# A nanobody against the fervidolysin-like prodomain: reading the interface edit by edit

The target is the fervidolysin-like N-terminal prodomain domain-containing protein from Neocallimastigaceae, and the chain shown may be one domain of it. All structures and binding effects described here are computed predictions; none has been measured.

Target sequence: MNFGLDQPKISETEYSPSTLIIFVDSNIGKDDLKKAIEEYQAEVIYDYNSFNSMAIKIPSGKTIEEAIQYFQNVKGVIMVNRDQKSQLF

The binder is a nanobody of 121 residues, numbered straight along the chain rather than by an antibody scheme.

Starting design: QVQLQESGGGLVQAGGSLRLSCTYSGQGFNIIALGWFRQAPGKERETVATILVGNGYPQYADAVKGRFTISRDNAKDTVYLEMNSLKPEDTAVYYCASLSWPSADEVEENWGQGTQVTVSS

Predicted structure:
């Protein structure tokens, strides 16, 4: 019998968790990114002060493509890097 | 884990140049950024320069813009810091560090041991 064959109750989940790493220009800083994360209801996983970046988990019900587009437009963001598992389309 | 080893530090006169090297190695890692950091006695460690592996985008601290250049040689698994027009204020221990793609259970920053740079007036 394969483990997890009968899926657990999934009434609240449409996607596996997805992670993005977002890099900002060090001269602009992360204040606008932090506001954007809060507004998007994403979860901060890590705050990498030395590399001016943050790892976040996107909220359920959002696609990775939506999240990338949202964060790419945030002031100061220079790169949005994604987990290979999060590519659903 | 990523392992990092710095070299190229030393004593140099103000106005001089140095090139720091950092060789990185390890198994099962996916480096996404590399950087040079420095710590002077009695001060907090600060960012000097970083480079994104995916697109080669460099960032510099304001204090070193126009004088320092970060670069990467992918074939040699090495990141460099070319330091020109050195000032006494650049005196510090210089550290190489990497940021790897995170996993749930692992620390994703790795640091070298550091190399001393001393700039005399």
């Amino acid at each position: 019998m394969n483990f997890g064959l009968d899926q657990p109750k999934i009434s609240e989940t449409e996607y596996s968790p997805s992670t993005l790493i977002i890099f900002v220009d060090s001269n602009i800083g992360k204040d606008d990114l932090k506001k954007a994360i809060e507004e998007y209801q994403a979860e901060v996983i890590y705050d990498y002060n030395s590399f001016n970046s943050m790892a976040i988990k996107i909220p359920s019900g959002k696609t990775i493509e939506e999240a990338i587009q949202y964060f790419q437009n945030v002031k100061g963001v220079i790169m949005v890097n994604r987990d290979q598992k999060s590519q659903l389309f | 884990q990523v392992q990092l080893q710095e070299s190229g530090g030393g004593l140099v006169q103000a106005g001089g140049s140095l090139r720091l090297s950092c060789t990185y190695s390890g198994q099962g890692f996916n480096i996404i950024a590399l950087g040079w950091f420095r710590q002077a006695p009695g001060k907090e460690r600060e960012t000097v320069a970083t480079i994104l592996v995916g697109n080669g985008y460099p960032q510099y601290a304001d204090a070193v813009k126009g004088r320092f250049t970060i670069s990467r040689d992918n074939a040699k698994d090495t990141v460099y810091l070319e330091m020109n027009s050195l000032k006494p204020e650049d005196t510090a221990v210089y550290y190489c560090a990497s940021l790897s793609w995170p996993s749930a259970d692992e620390v994703e920053e790795n640091w070298g041991q550091g190399t001393q740079v001393t700039v005399s007036s």

The nanobody sits across a face of target strands and the loops beside them. At the center, A33 (CDR1), L52 (CDR2) and L99 (CDR3) meet target F23, while A33, T50, A97 and L99 surround target F51. To one side, Q59 (CDR2) hydrogen-bonds through its side chain to S26 and to the backbones of V24 and S26. To the other, W101 (CDR3) lies over target I21, N81, R82 and D83. Framework T47 adds a hydrogen bond to the backbone of S50.

## T50L + A97M

T50 in CDR2 and A97 in CDR3 both rest against target F51. The first mutant enlarges both. Consider T50L + A97M, which is predicted to worsen binding, so the starting design remains the working design. L50 and M97 still meet F51, but the modelled pose shifts and framework W111 leaves S50. The added bulk may be too much for a space that suited two small side chains.

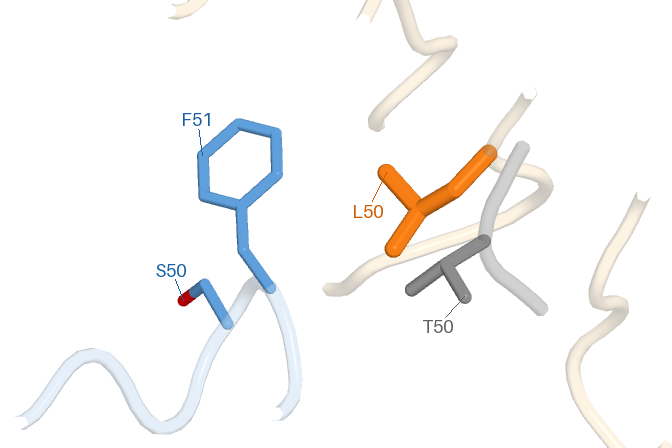
Close-up of T50L beside target S50 and F51, with the old side chain in gray, the new one in orange and the target in blue. In every panel, a dashed line is a polar contact in that particular model; the text follows the consensus of the predictions, so the two can differ.

## A33L + Q59Y + L99V

This mutant touches all three CDRs. A33 sits against target F23 and F51, Q59 makes the hydrogen bonds to V24 and S26 and also covers D25 and I78, and L99 reaches F23, Y48 and F51. Summary for A33L + Q59Y + L99V: a predicted setback, and the working design stands. The model finds no reliable placement for this mutant, so its contacts cannot be read. Tyrosine cannot offer the amide group of Q59, which may be part of the cost.

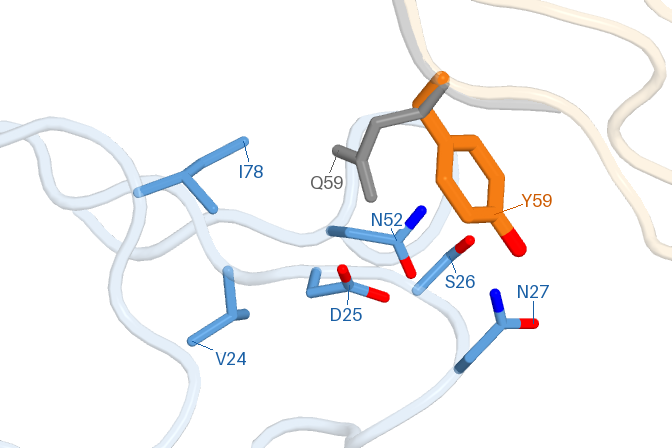
Close-up of Q59Y laid onto the earlier design's pose, near target V24, D25, S26, N27, N52 and I78.

## A33W + L34V

Both replacements are in CDR1. A33 contacts target F23 and F51; its neighbor L34 only grazes F51. After A33W + L34V, the predicted affinity for the target is lower, and the working design is kept. Again the pose is too uncertain to interpret. Tryptophan is far larger than alanine, so crowding near the two phenylalanines is a reasonable suspicion.

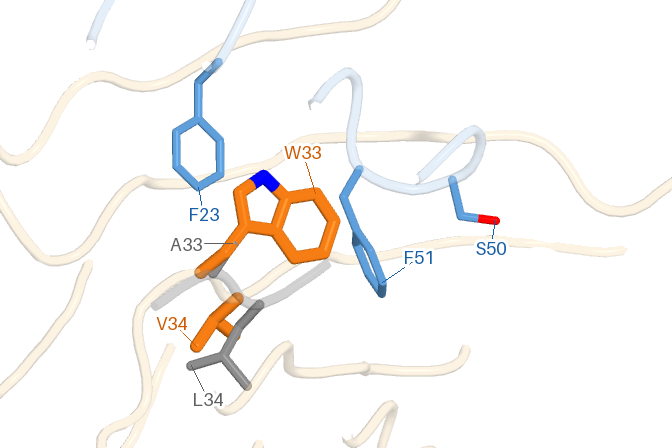
Close-up of A33W + L34V near target F23, S50 and F51.

## S103V + A104P

These neighbors lie in CDR3. S103 makes a backbone hydrogen bond to target Y46, and A104 lightly touches the same residue. With S103V + A104P, binding is predicted to improve, and this mutant becomes the working design. V103 and P104 now skim D83 instead. Elsewhere, I32 reaches N81, W101 hydrogen-bonds to N81 and K65 to N27, while W111 loses S50. Proline stiffens a backbone, which may help the loop settle, but the pair cannot be separated.

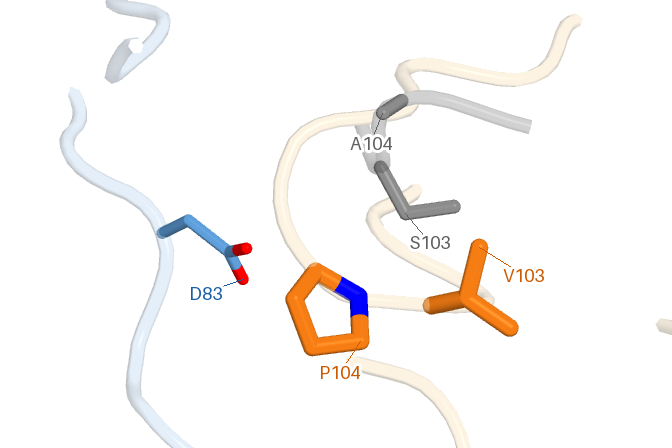
Close-up of S103V + A104P near target D83, with the old binder laid onto the new pose.

## A33Y + D105Q

A33 still faces target F23 and F51. D105, in CDR3, hydrogen-bonds through its side chain to the backbone of T19 and through its own backbone to D83, although its negative charge lies close to that of D83. Effect on affinity, A33Y + D105Q: strongly detrimental, by prediction. The working design is unchanged. No dependable pose emerges, so the contacts don't say which replacement does the harm. Glutamine does lack the charge of aspartate, and tyrosine is much bulkier than alanine.

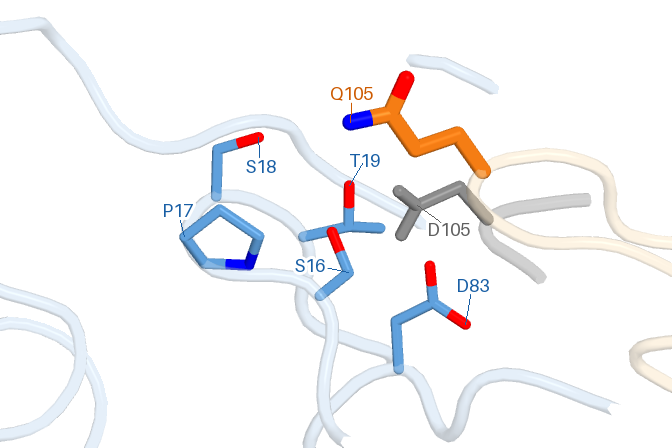
Close-up of D105Q near target S16, P17, S18, T19 and D83.

## L34A + L99M + P104A

Here L34 grazes target F51, L99 sits against F23, Y48 and F51, and P104 skims D83. Note on L34A + L99M + P104A: predicted binding goes down, and the working design is retained. M99 keeps all three of its partners and A34 still brushes F51, but A104 has no lasting contact. The pose shifts: Q59 meets I78 and S100 gains a backbone hydrogen bond to Y48, while T47 loses its bond to S50 and Y57 its bond to D25. Those lost polar contacts may outweigh the gains.

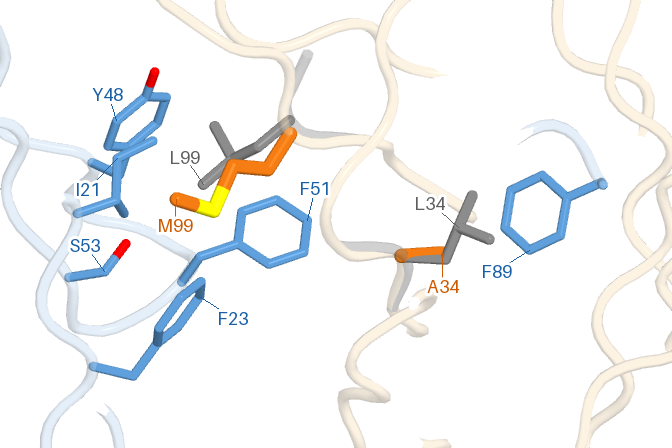
Close-up of L34A + L99M near target I21, F23, Y48, F51, S53 and F89, with the old binder laid onto the new pose.

## L99Y + D105Q

L99 has the same three hydrophobic partners, and D105 its hydrogen bonds to target T19 and D83. Consider L99Y + D105Q, which is predicted to worsen binding by a wide margin; the working design does not change. Y99 actually gains contacts, adding I21 and S53 with a hydrogen bond to S53. Q105, however, gives up the T19 and D83 bonds and rests on S16, while A33 loses F23 and T47 loses S50. The likely reason is that the new tyrosine contacts do not repay those losses.

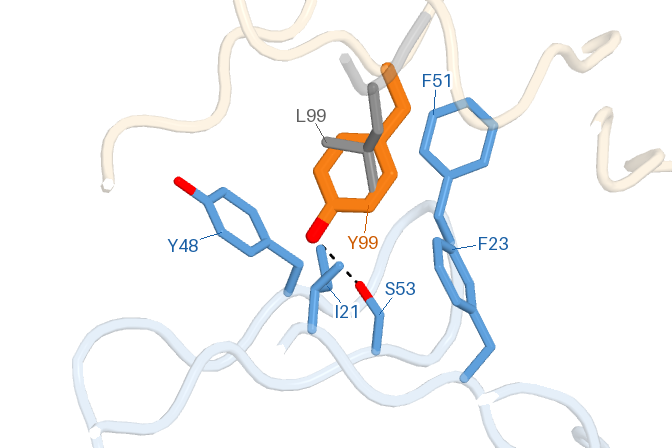
Close-up of L99Y near target I21, F23, Y48, F51 and S53.

## V103A + P104H + D105Y

Three consecutive CDR3 residues change. V103 and P104 both skim target D83, and D105 holds T19 and D83 by hydrogen bonds. Summary for V103A + P104H + D105Y: a large predicted setback, leaving the working design in place. A103 touches nothing steadily, and H104 and Y105 merely brush Y46. Tyrosine has no carboxylate, so the loss of the D105 hydrogen bonds is a plausible cause, though not an isolated one.

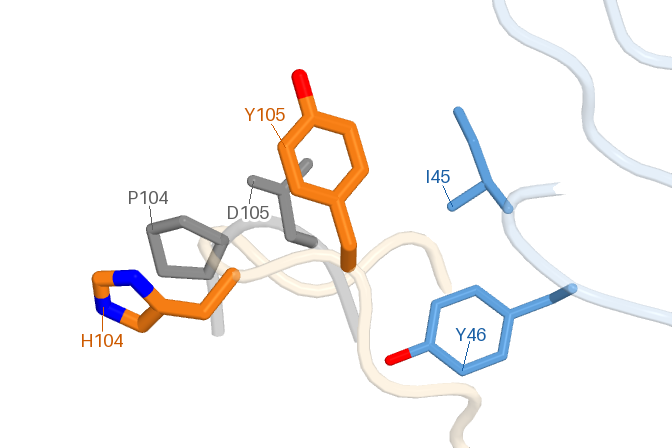
Close-up of P104H + D105Y near target I45 and Y46, with the old binder laid onto the new pose.

## N30Y + Q59S + E108D

N30 (CDR1) brushes target Q84, Q59 (CDR2) hydrogen-bonds to S26 and to the backbones of V24 and S26, and E108 (CDR3) brushes Y48. After N30Y + Q59S + E108D, the predicted affinity for the target is far lower, and the working design carries on. Y30 gains a fuller contact with Q84, but S59 only grazes S26 and I78, and D108 touches nothing. The pose also shifts, costing W101 its hydrogen bond to N81. Serine is probably too short to replace the reach of glutamine.

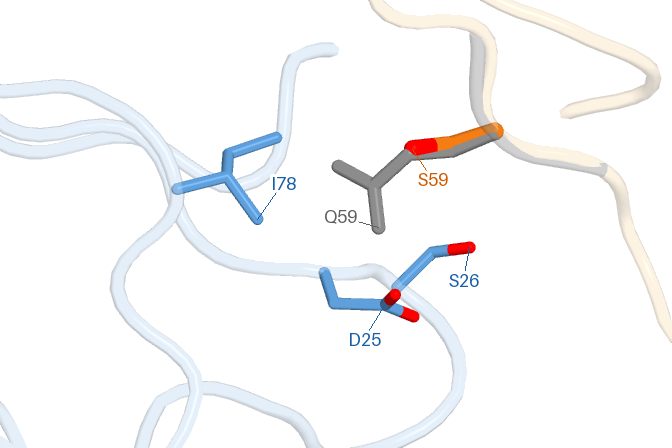
Close-up of Q59S near target D25, S26 and I78, with the old binder laid onto the new pose.

## L34F + L52F

L34 grazes target F51 from CDR1, while L52 in CDR2 lies against F23, I78 and M79. With L34F + L52F, binding is predicted to weaken greatly, and the working design holds its place. F34 still only grazes F51. F52 keeps F23 and M79 and trades I78 for N81. As the pose shifts, T50 leaves F51 and Y57 loses D25. Two bulkier aromatic rings may push the surrounding contacts out of register.

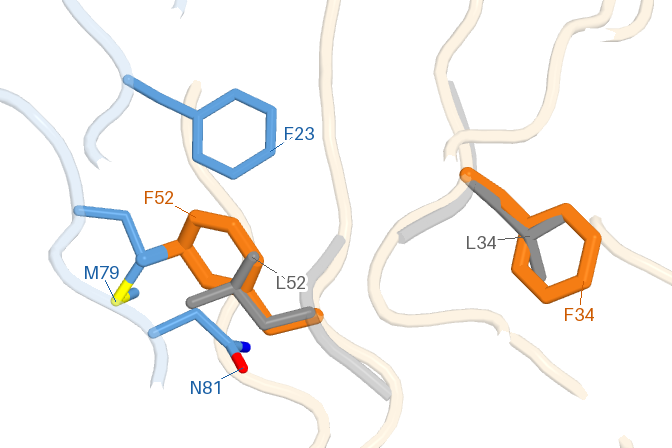
Close-up of L34F + L52F near target F23, M79 and N81, with the old binder laid onto the new pose.

## Y57R + P58M + V103K

In CDR2, Y57 hydrogen-bonds to target D25 and lies against I78, while P58 touches nothing steadily. V103, in CDR3, skims D83. Effect on affinity, Y57R + P58M + V103K: beneficial, by prediction, and this mutant is the new working design. R57 forms a salt bridge with D25 and keeps I78. M58 remains without a contact and K103 still just skims D83. N55 gains a hydrogen bond to the backbone of I78, and D105 reaches Y15. The salt bridge is the clearest candidate for the gain, though it is not tested alone.

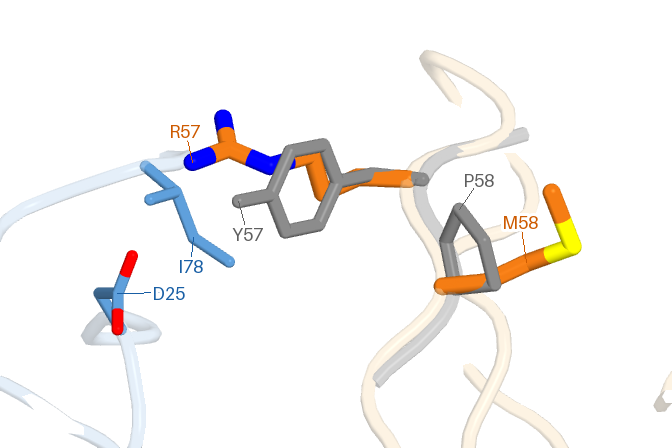
Close-up of Y57R + P58M near target D25 and I78, with the old binder laid onto the new pose.

## L52F + K103Y + E109V

L52 contacts target F23, I78 and M79, K103 skims D83, and E109 (CDR3) lies against Y48. Note on L52F + K103Y + E109V: predicted binding goes down sharply, so the working design is kept. F52 retains all three partners and V109 adds F51, but Y103 loses its light contact. I32 also leaves I21 and N81, and A33 leaves F23. The contacts at the edited positions don't explain so large a drop; crowding by the new ring is only a possibility.

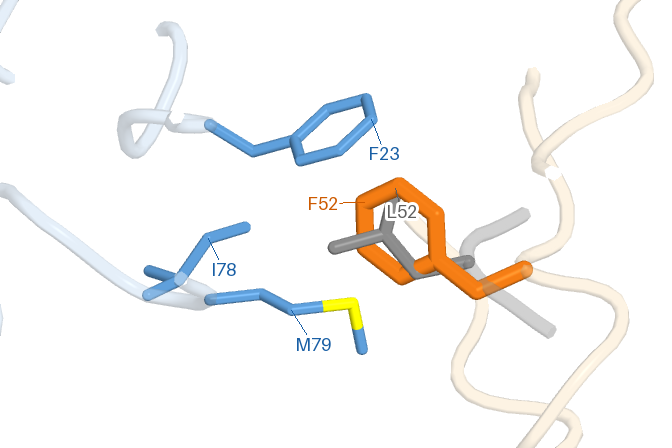
Close-up of L52F near target F23, I78 and M79.

## I32L + W101F

I32 (CDR1) rests against target I21, F23 and N81. W101 (CDR3) covers T19, I21, R82 and D83 and hydrogen-bonds to N81 and to the backbone of R82. Consider I32L + W101F, which is predicted to worsen binding; the working design remains. L32 keeps every partner of I32. F101 keeps the same four neighbors but loses both hydrogen bonds, as expected of a ring with no polar group.

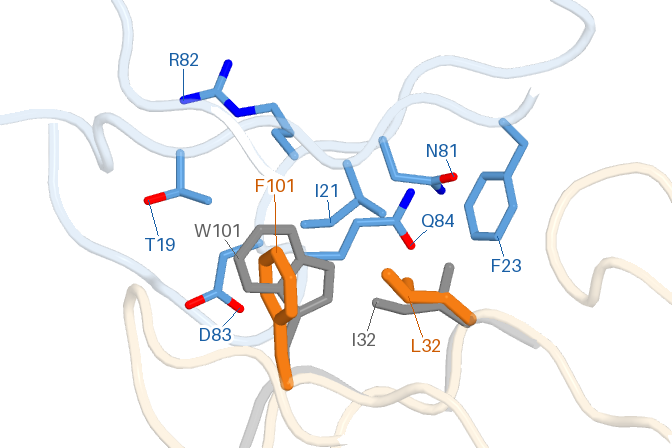
Close-up of I32L + W101F near target T19, I21, F23, N81, R82, D83 and Q84.

## N55T + W101F

N55 (CDR2) hydrogen-bonds to the backbone of target I78, and W101 has the contacts just described. Summary for N55T + W101F: a predicted setback, with no change to the working design. T55 swaps its hydrogen bond for contact with M79. F101 again loses both hydrogen bonds, and T19 as well. Fewer polar contacts on both loops offer a simple explanation.

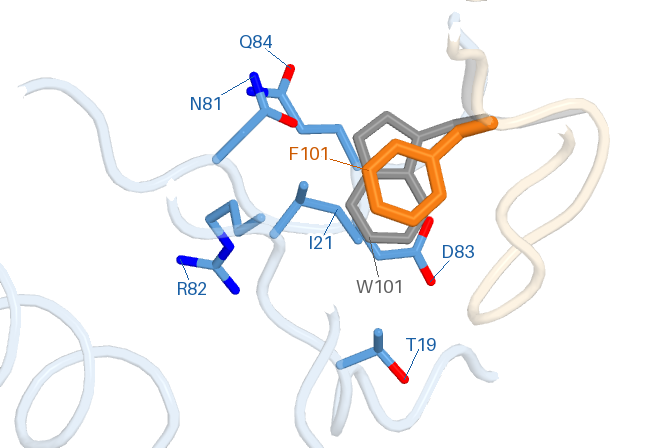
Close-up of W101F near target T19, I21, N81, R82, D83 and Q84.

## I32L + P102G

I32 rests against target I21, F23 and N81; P102, in CDR3, has no steady target contact. After I32L + P102G, the predicted affinity for the target is higher, and this mutant becomes the working design. L32 keeps the same three partners and G102 still touches nothing, so the contacts don't explain the gain. Glycine does allow a loop more freedom, which may matter here.

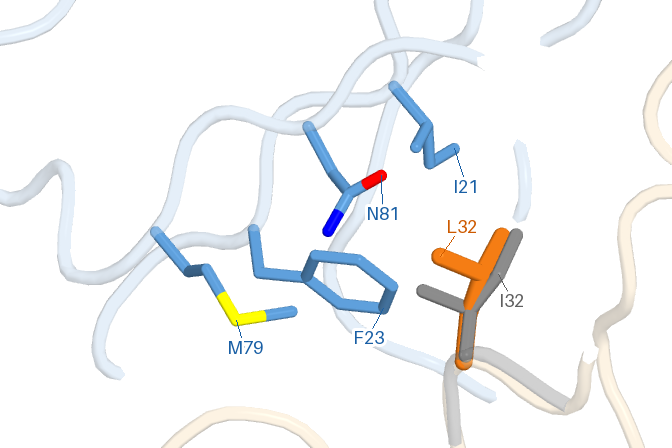
Close-up of I32L near target I21, F23, M79 and N81.

## W101D + E109I

W101 now lies over target T19, I21, R82 and D83, with its hydrogen bond to the R82 backbone, and E109 sits against Y48. With W101D + E109I, binding is predicted to weaken greatly, and the working design persists. I109 adds F51 to Y48. D101 finds Q84, including a hydrogen bond to its backbone, but loses the broad aromatic contact and brings a negative charge close to D83. That repulsion probably contributes.

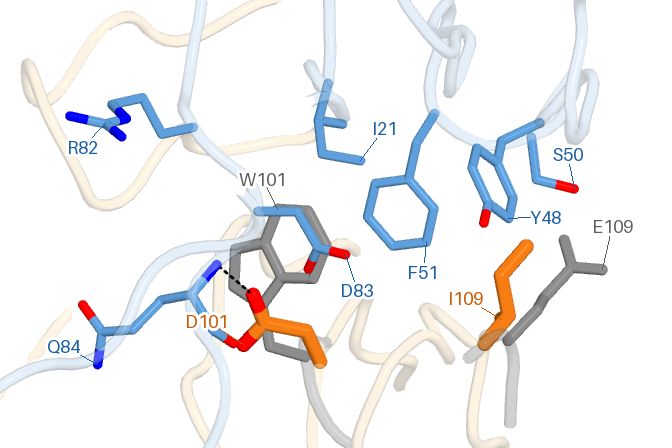
Close-up of W101D + E109I near target I21, Y48, S50, F51, R82, D83 and Q84.

## N30R + W101F + K103G

N30 has no steady contact, W101 keeps its place over target T19, I21, R82 and D83, and K103 skims D83. Effect on affinity, N30R + W101F + K103G: detrimental, by prediction; the working design is untouched. R30 gains a hydrogen bond to the backbone of R82, but F101 loses its own bond there and its contact with T19. G103 still skims D83 without lysine's positive charge, and D105 now sits near D83 with like charge. Those losses plausibly outweigh the new bond.

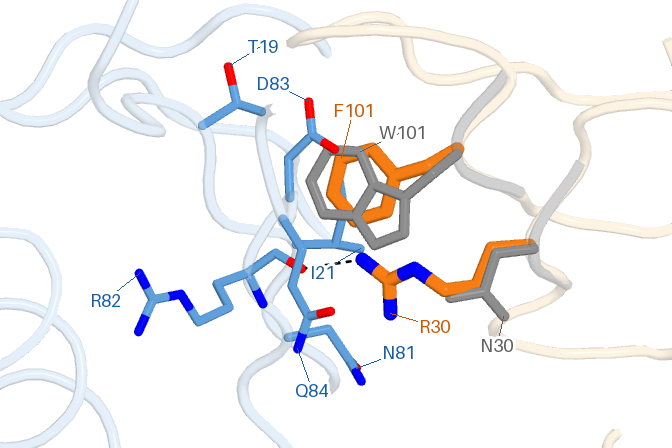
Close-up of N30R + W101F near target T19, I21, N81, R82, D83 and Q84.

## L34F + L52M + R57G

L34 grazes target F51, L52 contacts F23, I78 and M79, and R57 holds D25 in a salt bridge while covering I78. Note on L34F + L52M + R57G: predicted binding goes down sharply, and the working design stays. F34 and M52 keep their predecessors' partners, whereas G57 touches nothing. N55 also loses its hydrogen bond to I78. Glycine has no side chain to pair with D25, so the missing salt bridge is a likely part of the cost.

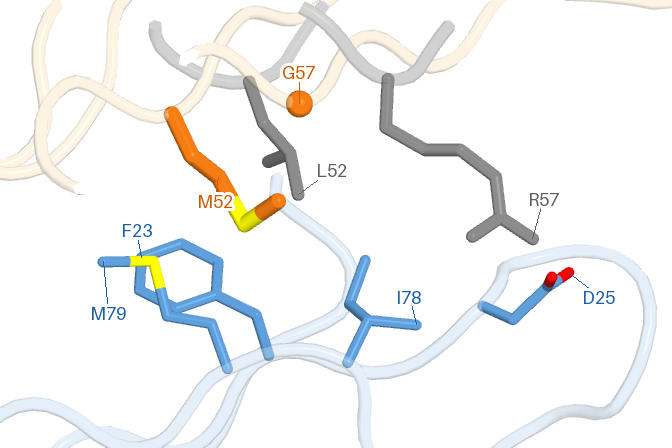
Close-up of L52M + R57G near target F23, D25, I78 and M79.

## Q59S + S98N + D105M

Q59 hydrogen-bonds to target S26 and to the backbones of V24 and S26. S98 (CDR3) grazes F51. D105 hydrogen-bonds to T19, to the backbones of S18 and T19, and through its own backbone to T19 and D83. Consider Q59S + S98N + D105M, which is predicted to worsen binding severely, leaving the working design as it was. S59 only grazes I78, N98 still grazes F51, and M105 has no steady contact. Losing two polar anchors together is the likely reason.

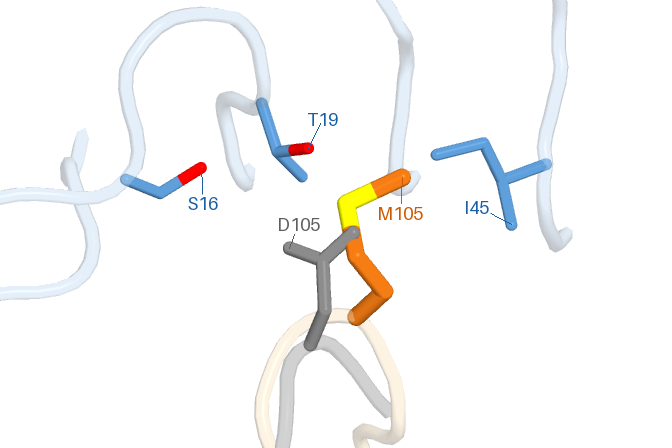
Close-up of D105M near target S16, T19 and I45, with the old binder laid onto the new pose.

## The final design

The best design is the I32L + P102G mutant, which also carries Y57R, P58M, K103 and P104 from earlier rounds. It is predicted to bind far better than the starting design, through a confidently modelled interface.

Final design: QVQLQESGGGLVQAGGSLRLSCTYSGQGFNILALGWFRQAPGKERETVATILVGNGRMQYADAVKGRFTISRDNAKDTVYLEMNSLKPEDTAVYYCASLSWGKPDEVEENWGQGTQVTVSS

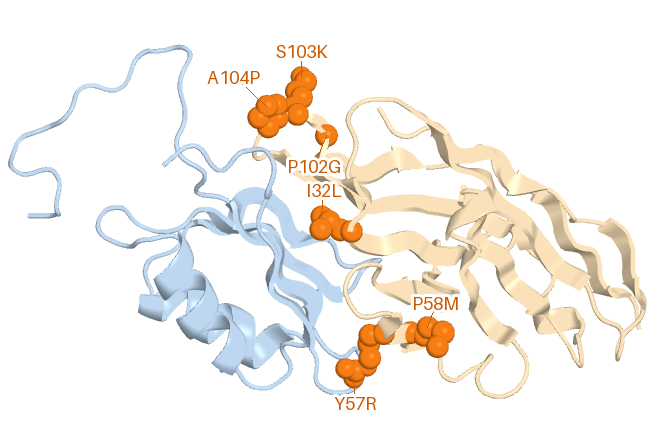
The whole final complex, with the target in pale blue, the binder in pale orange and the side chains that differ from the start as orange spheres.

## What this target wants from a binder

The predictions favor a compact hydrophobic center ringed by specific polar contacts. Around target F23 and F51, they favor small residues at 33, 50 and 97 and leucine at 52 and 99. Every larger residue tried at 33, and every substitute at 52 and 99, came in a losing mutant, though always with other replacements. Extra contacts alone are no guarantee, as L99Y shows.

At the edges, the predictions favor a side chain at 59 that can reach V24 and S26, as glutamine does, and a positive charge at 57 to pair with D25. Aspartate at 105 looks valuable for its hydrogen bonds around T19, despite the nearby negative charge of D83; glutamine, tyrosine and methionine there all came with large predicted losses. Tryptophan at 101 combines broad aromatic contact with hydrogen bonding. Phenylalanine keeps only part of that, and aspartate puts a negative charge beside D83.

Positions 102 to 104 tolerate change better, and glycine, lysine and proline there belong to the best design, but their separate contributions are unknown. Leucine at 32 keeps isoleucine's contacts. What to avoid, on these predictions, is bulk near F51, short side chains at 59, and the loss of polar groups at 101 and 105.